# Tuning a minibinder against a Psychroflexus DUF4843 protein

The target is a DUF4843 domain-containing protein from Psychroflexus.

Target sequence: MKHISRLIVLLLLTSPFISCDDYEDFEEDRDTVVGFSRVLGSSNVNLDPGDSRDKTAVVFVSDVSNSERSFGIEIDTEENEITTDNFTFDSQVIIPANERTAEITITVTNNSLPIESQRIAIKIVNSPNYVTGGNAGLNSRTR

Starting minibinder: SDEEEELILKFVDKYPIIEIFLNAGGDAKSLREILSSIPGVDSIEDLENLTDAQVEQLYDKAARWIREKQQQ

In silico complex, binder last:
Amino acid sequence: MKHISRLIVLLLLTSPFISCDDYEDFEEDRDTVVGFSRVLGSSNVNLDPGDSRDKTAVVFVSDVSNSERSFGIEIDTEENEITTDNFTFDSQVIIPANERTAEITITVTNNSLPIESQRIAIKIVNSPNYVTGGNAGLNSRTR
Amino acid sequence: SDEEEELILKFVDKYPIIEIFLNAGGDAKSLREILSSIPGVDSIEDLENLTDAQVEQLYDKAARWIREKQQQ
């Protein structure tokens, strides 16, 4: 009778359990925070009428993913004081796979900038999939 | 202390997670607690020369702290 044959089947069944160790590299319980770091260079953008300047803002994400990730960017209506004819920004950012940061551009153009310095503010779009933190802000006026 | 908080602010450009942590209600005490839980890290000054593995732990622990704070 064939007890050896049943042992061979049991040994074959145990091999898939070693391959299932790849499951340990897949973490589902992560805390994800996404937000802006400080704008690169000076946060003051003071322009003569008709002039423009590009500023770089850095988006940071607290964890790493094997796939690229995209986050929406919108005006922070609670903190933004400058009218939208005076600035544009990338409406999304893509964080490359295996990275934590990416850059976006804010372009300030003096179409109607105020005489007194006022705030430009943008933020990451809220989502139940992550916690947002920090806005990107500039102070801007006409010269 | 004022000196300690000024020191922490020097590192927010290097480690953006620290600025988010401070805006969520973190302070020097809570940052020291996070840092002391990372093997080989003893003080805020050690932020200047973290290894890649220590940086990864800083990001993970700070993010967990921020999320837990937001759930209170």

All structures here are computer models, and the binding effects are predicted from them rather than measured.

## The binder's helix 5

With Y59D + I66D, predicted binding suffers badly. In the starting binder, Y59 rests against target F60 and R100, and I66 against target V33. The variant has no reliable pose. Short, charged aspartates probably make poor substitutes on these largely nonpolar surfaces, though the swaps cannot be judged separately.

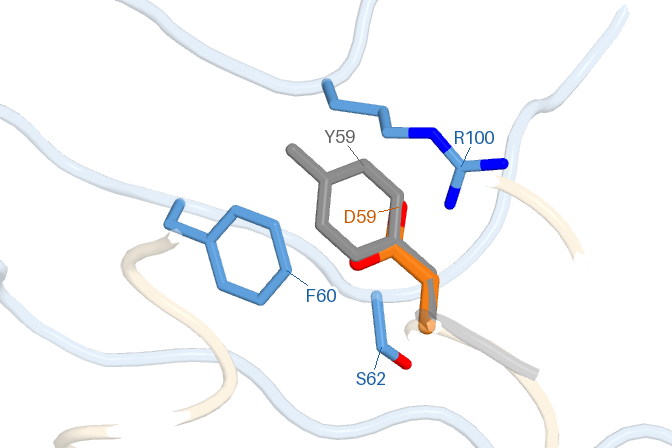
Y59D near target F60, S62 and R100, with the variant laid onto the earlier pose (old side chain gray, new one orange, target residues blue). In every panel, a dashed line is a polar contact in that particular model; a bond that most other predictions lack is treated as absent in the text.

Predicted affinity after A63R + Q70E is reduced. Binder A63 lies against target D31 and binder Q70 against target V131, but the variant cannot be placed with confidence. Arginine may be too bulky for the alanine's spot, or the charge at 70 may be unwelcome.

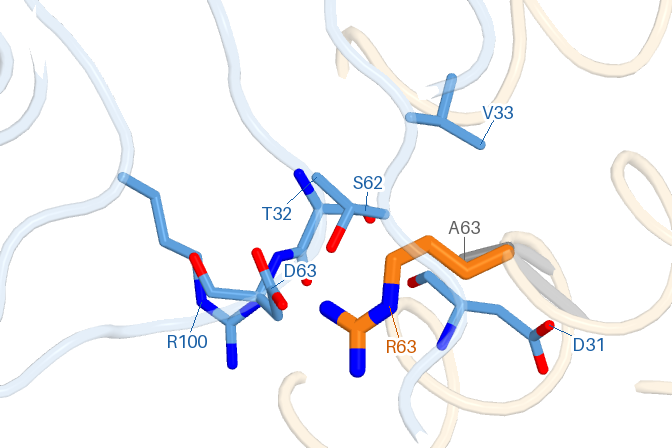
A63R near target D31, V33 and S62, with the variant laid onto the earlier pose.

## Helices 1 and 2

For the L9Y variant, the computed verdict is a roughly equivalent binder. L9, on helix 1, only grazes target R38, and tyrosine finds no lasting contact. The position seems too peripheral to matter much.

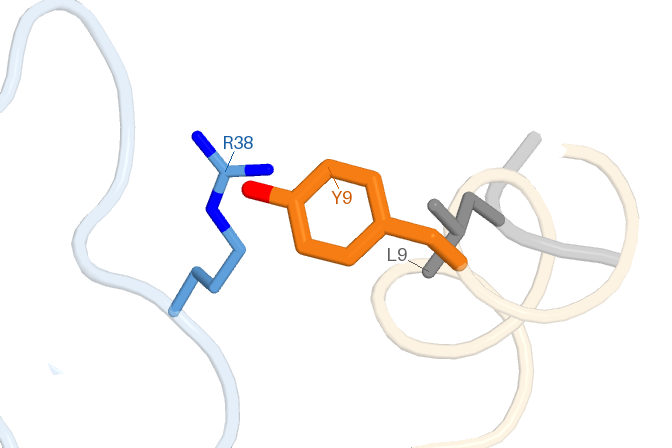
L9Y beside target R38.

Carrying N23E, the binder is predicted to bind far better than the baseline. On helix 2, N23 only brushes target G134, whereas glutamate hydrogen-bonds to that loop residue's backbone. Glycine has no side chain in the way, and the longer glutamate probably has the reach to accept a bond from its backbone NH. Although binder I20 loses contact with target G35, N23E becomes the baseline.

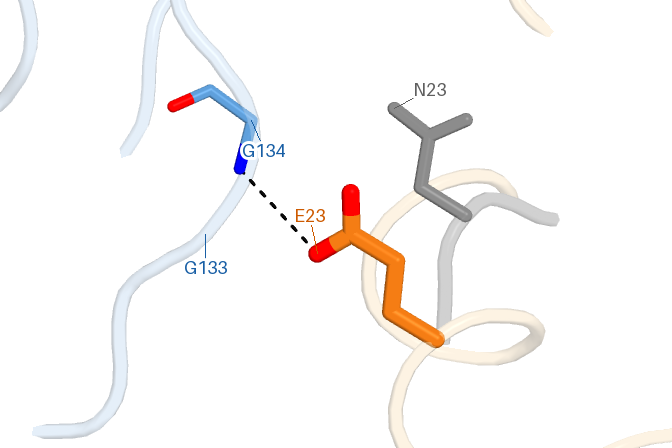
N23E beside target G133 and G134.

With E23H, modelled binding drops sharply. Histidine still touches target G134, but the hydrogen bond is gone, and binder I66 loses a contact it has with target V131 in this baseline. Simply touching the loop does not appear to be enough.

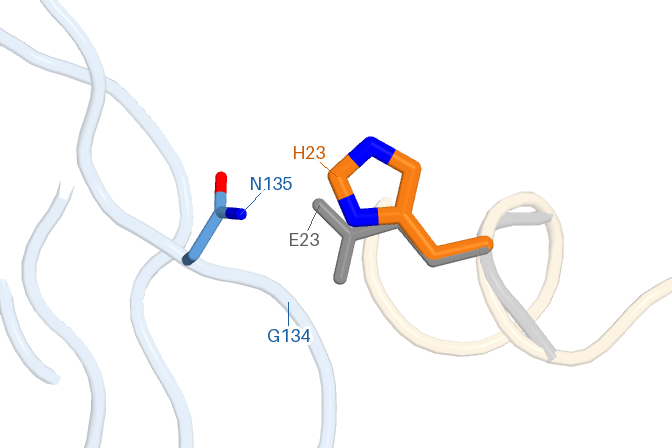
E23H near target G134 and N135, with the old binder laid onto the new pose.

Expected affinity after I20Q + Y59V is greatly reduced. Binder I20 covers target V33, F60 and G133. Glutamine keeps only V33 of these, while adding hydrogen bonds to the backbone of target F36 and G134. Valine at binder position 59 keeps target S62 but loses F60 and R100.

Elsewhere, binder E19 gains contact with target S37 as P16 loses it, and E23's bond to target G134 disappears. The new hydrogen bonds probably cannot make up for that lost bond and the reduced cover on F60.

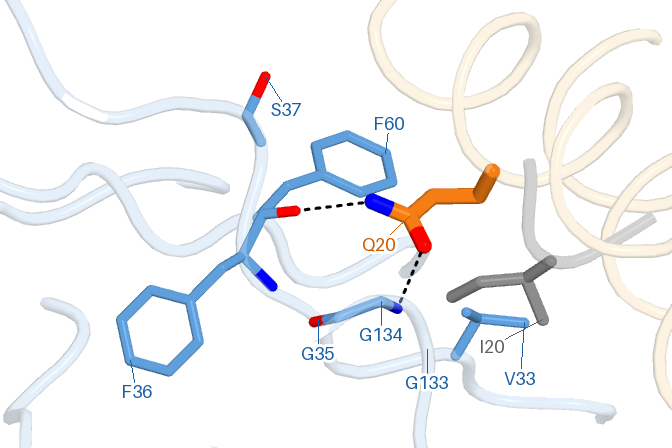
I20Q among target V33, F36, F60, G133 and G134.

The I20E variant comes out as a severely impaired binder in the predictions. Isoleucine's packing against target V33, F60 and G133 gives way to no dependable pose at all. This swap stands alone, and it suggests that burying a charge on this nonpolar patch is costly.

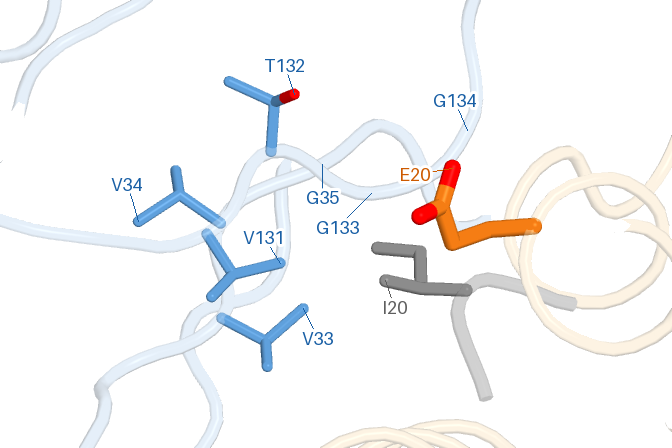
I20E near target V33, G35, G133 and G134.

Carrying E23S, the binder is expected to bind far more weakly than the baseline. Serine makes no persistent target contact, and binder I20, Y59 and I66 lose target F60, S62 and V131, respectively. Like asparagine and histidine, it fails to bond to target G134, pointing to a need for glutamate's reach and chemistry together.

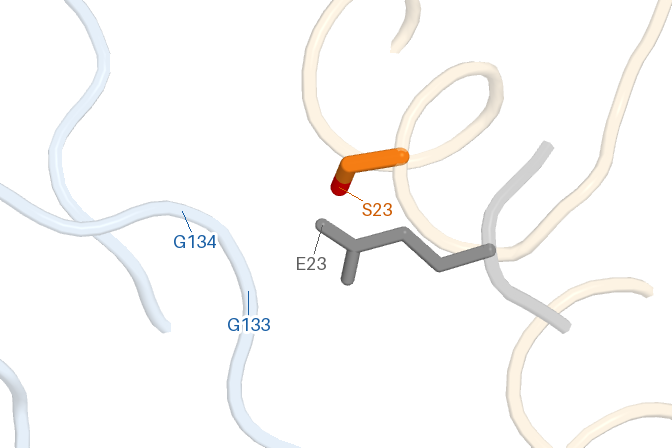
E23S beside target G133 and G134.

## Across helices 2 and 5

With I66Y + R67H, predicted binding suffers heavily. Tyrosine retains the isoleucine's contacts with target V33 and V131 and adds a hydrogen bond to the backbone of target T132. Histidine touches target D31 and V131, but lacks the arginine's salt bridge to D31 and its bond to the backbone of target R30.

The effects spread: binder I20 loses target V33, A63 loses target D31, and E23 loses its hydrogen bond. The larger tyrosine may shift the fit, or the missing positive charge may loosen it.

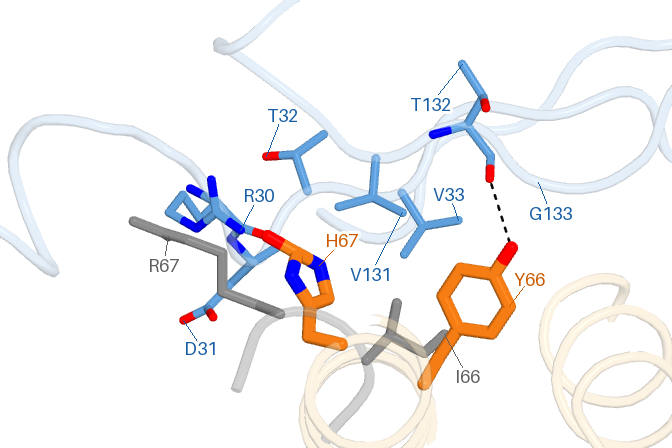
I66Y + R67H near target R30, D31, V33, V131 and T132.

Computed affinity after P16Q is much lower. Glutamine touches target S37 and F60 just as proline does, and the only loss is binder I66's contact with target V131. The contacts hardly explain so large a drop. Proline's compact, rigid ring may help shape this part of helix 2.

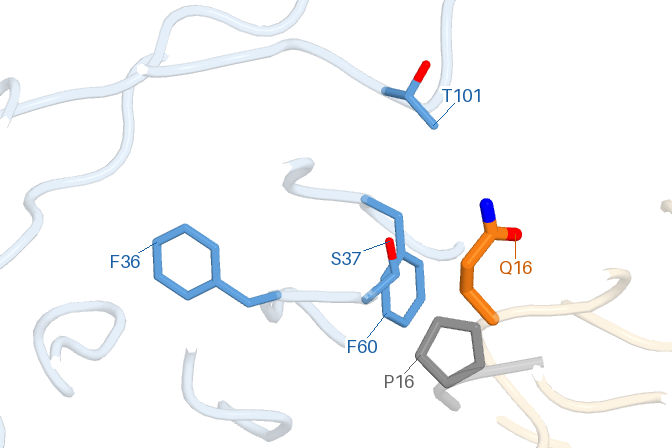
P16Q near target F36, S37 and F60.

For I17W + R64H, the modelled verdict is a far weaker binder. In the baseline, binder I17 sits against target V33 and F60, and binder R64 forms a salt bridge with target D31. No trustworthy pose emerges for the variant. Tryptophan could crowd the nonpolar patch, while the mostly neutral histidine is a poor partner for aspartate, and either could contribute.

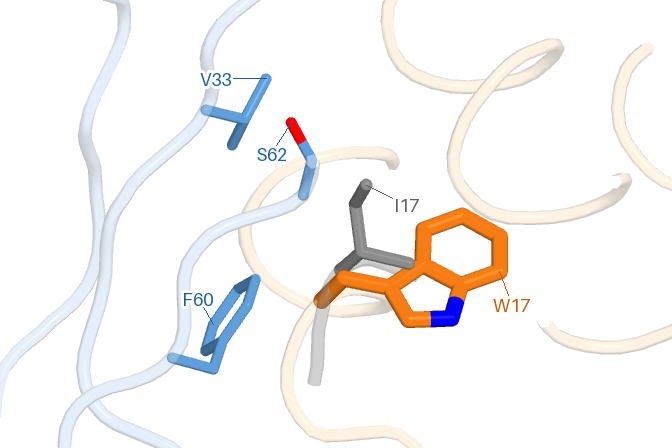
I17W near target V33, F60 and S62, with the variant laid onto the earlier pose.

Carrying E19K + I20F, the binder improves on the baseline in predicted binding. E19 has no stable target contact in that baseline, whereas lysine touches target S37 and hydrogen-bonds to the backbone of target F36. Phenylalanine keeps the isoleucine's contacts with target V33, F60 and G133 and extends over G35 and F36.

A broad ring plausibly suits the flat surface around these glycines, and lysine can donate a bond to a backbone carbonyl, but neither swap can claim the gain alone. Binder Y59, I66 and R67 give up contacts with target S62, V131 and R30, respectively. Both swaps join N23E in the baseline.

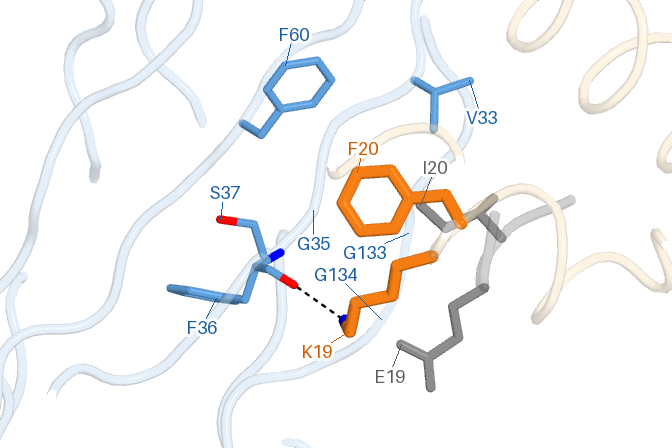
E19K + I20F against target V33, G35, F36, S37, F60 and G133.

With P16W + R64Y, binding is predicted to suffer. Tryptophan keeps the proline's contacts with target S37 and F60 and also reaches R38. Tyrosine still lies against target D31 but cannot form the arginine's salt bridge. Losing the proline, the charge or both may outweigh the extra contact.

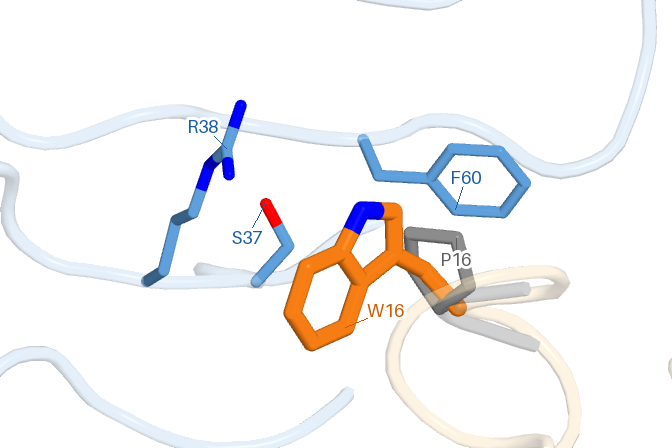
P16W near target S37, R38 and F60.

## Helix 5 and the target's loops

Predicted affinity after R64M + R67K is essentially unchanged. Methionine gives up the salt bridge and only skims target D31, while lysine preserves the salt bridge from position 67 and the packing against target D31 and V131. Binder D60 also gains a salt bridge with target R30. R64 therefore looks replaceable, at least with these compensations. The baseline keeps both arginines.

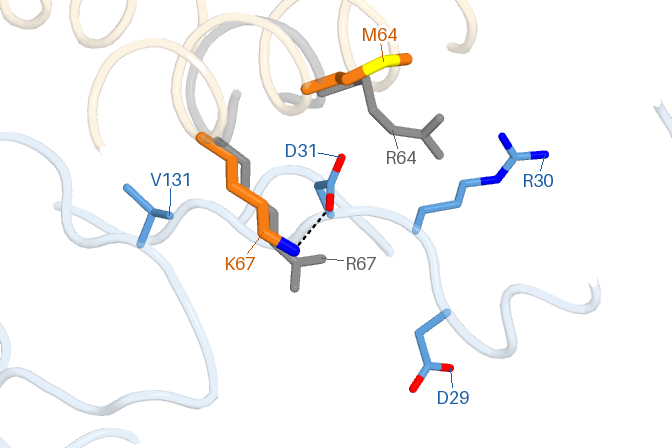
R64M + R67K near target D29, R30, D31 and V131.

The Q70M variant is, by prediction, about an equivalent binder. Glutamine rests on target V131, and methionine makes only glancing contact there. That packing seems to contribute little, and Q70 stays.

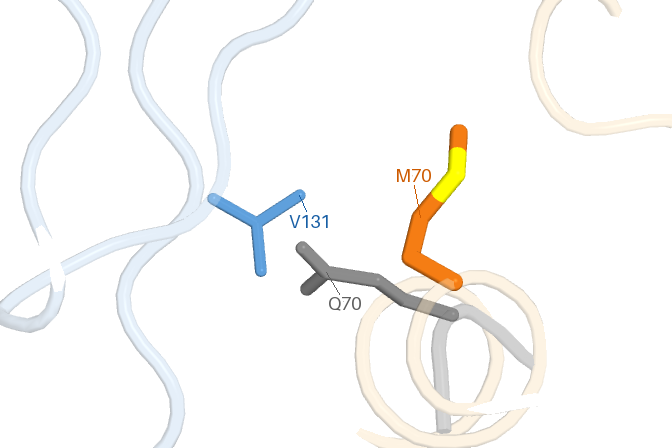
Q70M beside target V131.

Carrying A63E, the binder falls far below the baseline in predicted binding. Alanine contacts just target D31. Glutamate touches target D31, V33 and S62, hydrogen-bonds to S62 and forms a salt bridge with R30, but binder R64 loses both its packing and its salt bridge with D31. A larger, acidic side chain beside that aspartate probably disturbs the fit. Together with the earlier A63R variant, this suggests a spot for a small residue.

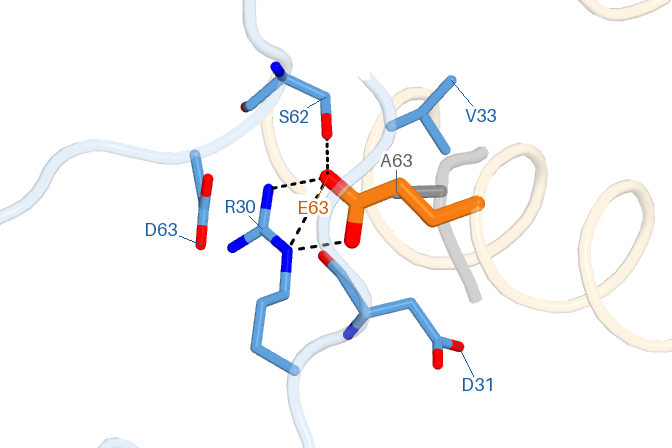
A63E among target R30, D31, V33 and S62.

## What this target wants

The best design carries E19K + I20F + N23E. It has a confidently modelled interface and is predicted to bind far better than the starting binder.

Final sequence: SDEEEELILKFVDKYPIIKFFLEAGGDAKSLREILSSIPGVDSIEDLENLTDAQVEQLYDKAARWIREKQQQ

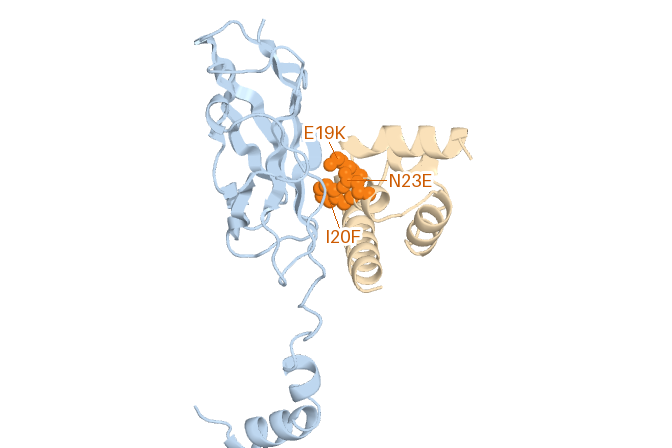
The final complex, with the target pale blue, the binder pale orange and the side chains that differ from the start as orange spheres.

The predictions favor nonpolar cover over target V33 and F60, supplied by binder P16, I17, F20, Y59 and I66. Around that patch, they favor long polar side chains that reach the target's backbone: glutamate at binder position 23 for G134 and, tested only alongside F20, lysine at 19 for F36. On helix 5, they favor a small residue at 63 and a positive charge at 67 facing target D31. Binder positions 9 and 70 tolerate the neutral swaps tried, and 64 has some latitude.

The predictions argue against putting charged or polar residues on the nonpolar patch, replacing binder P16 or E23, and crowding position 63. Extra contacts are no guarantee of a gain, as several variants that add them lose existing ones and are predicted to bind far worse.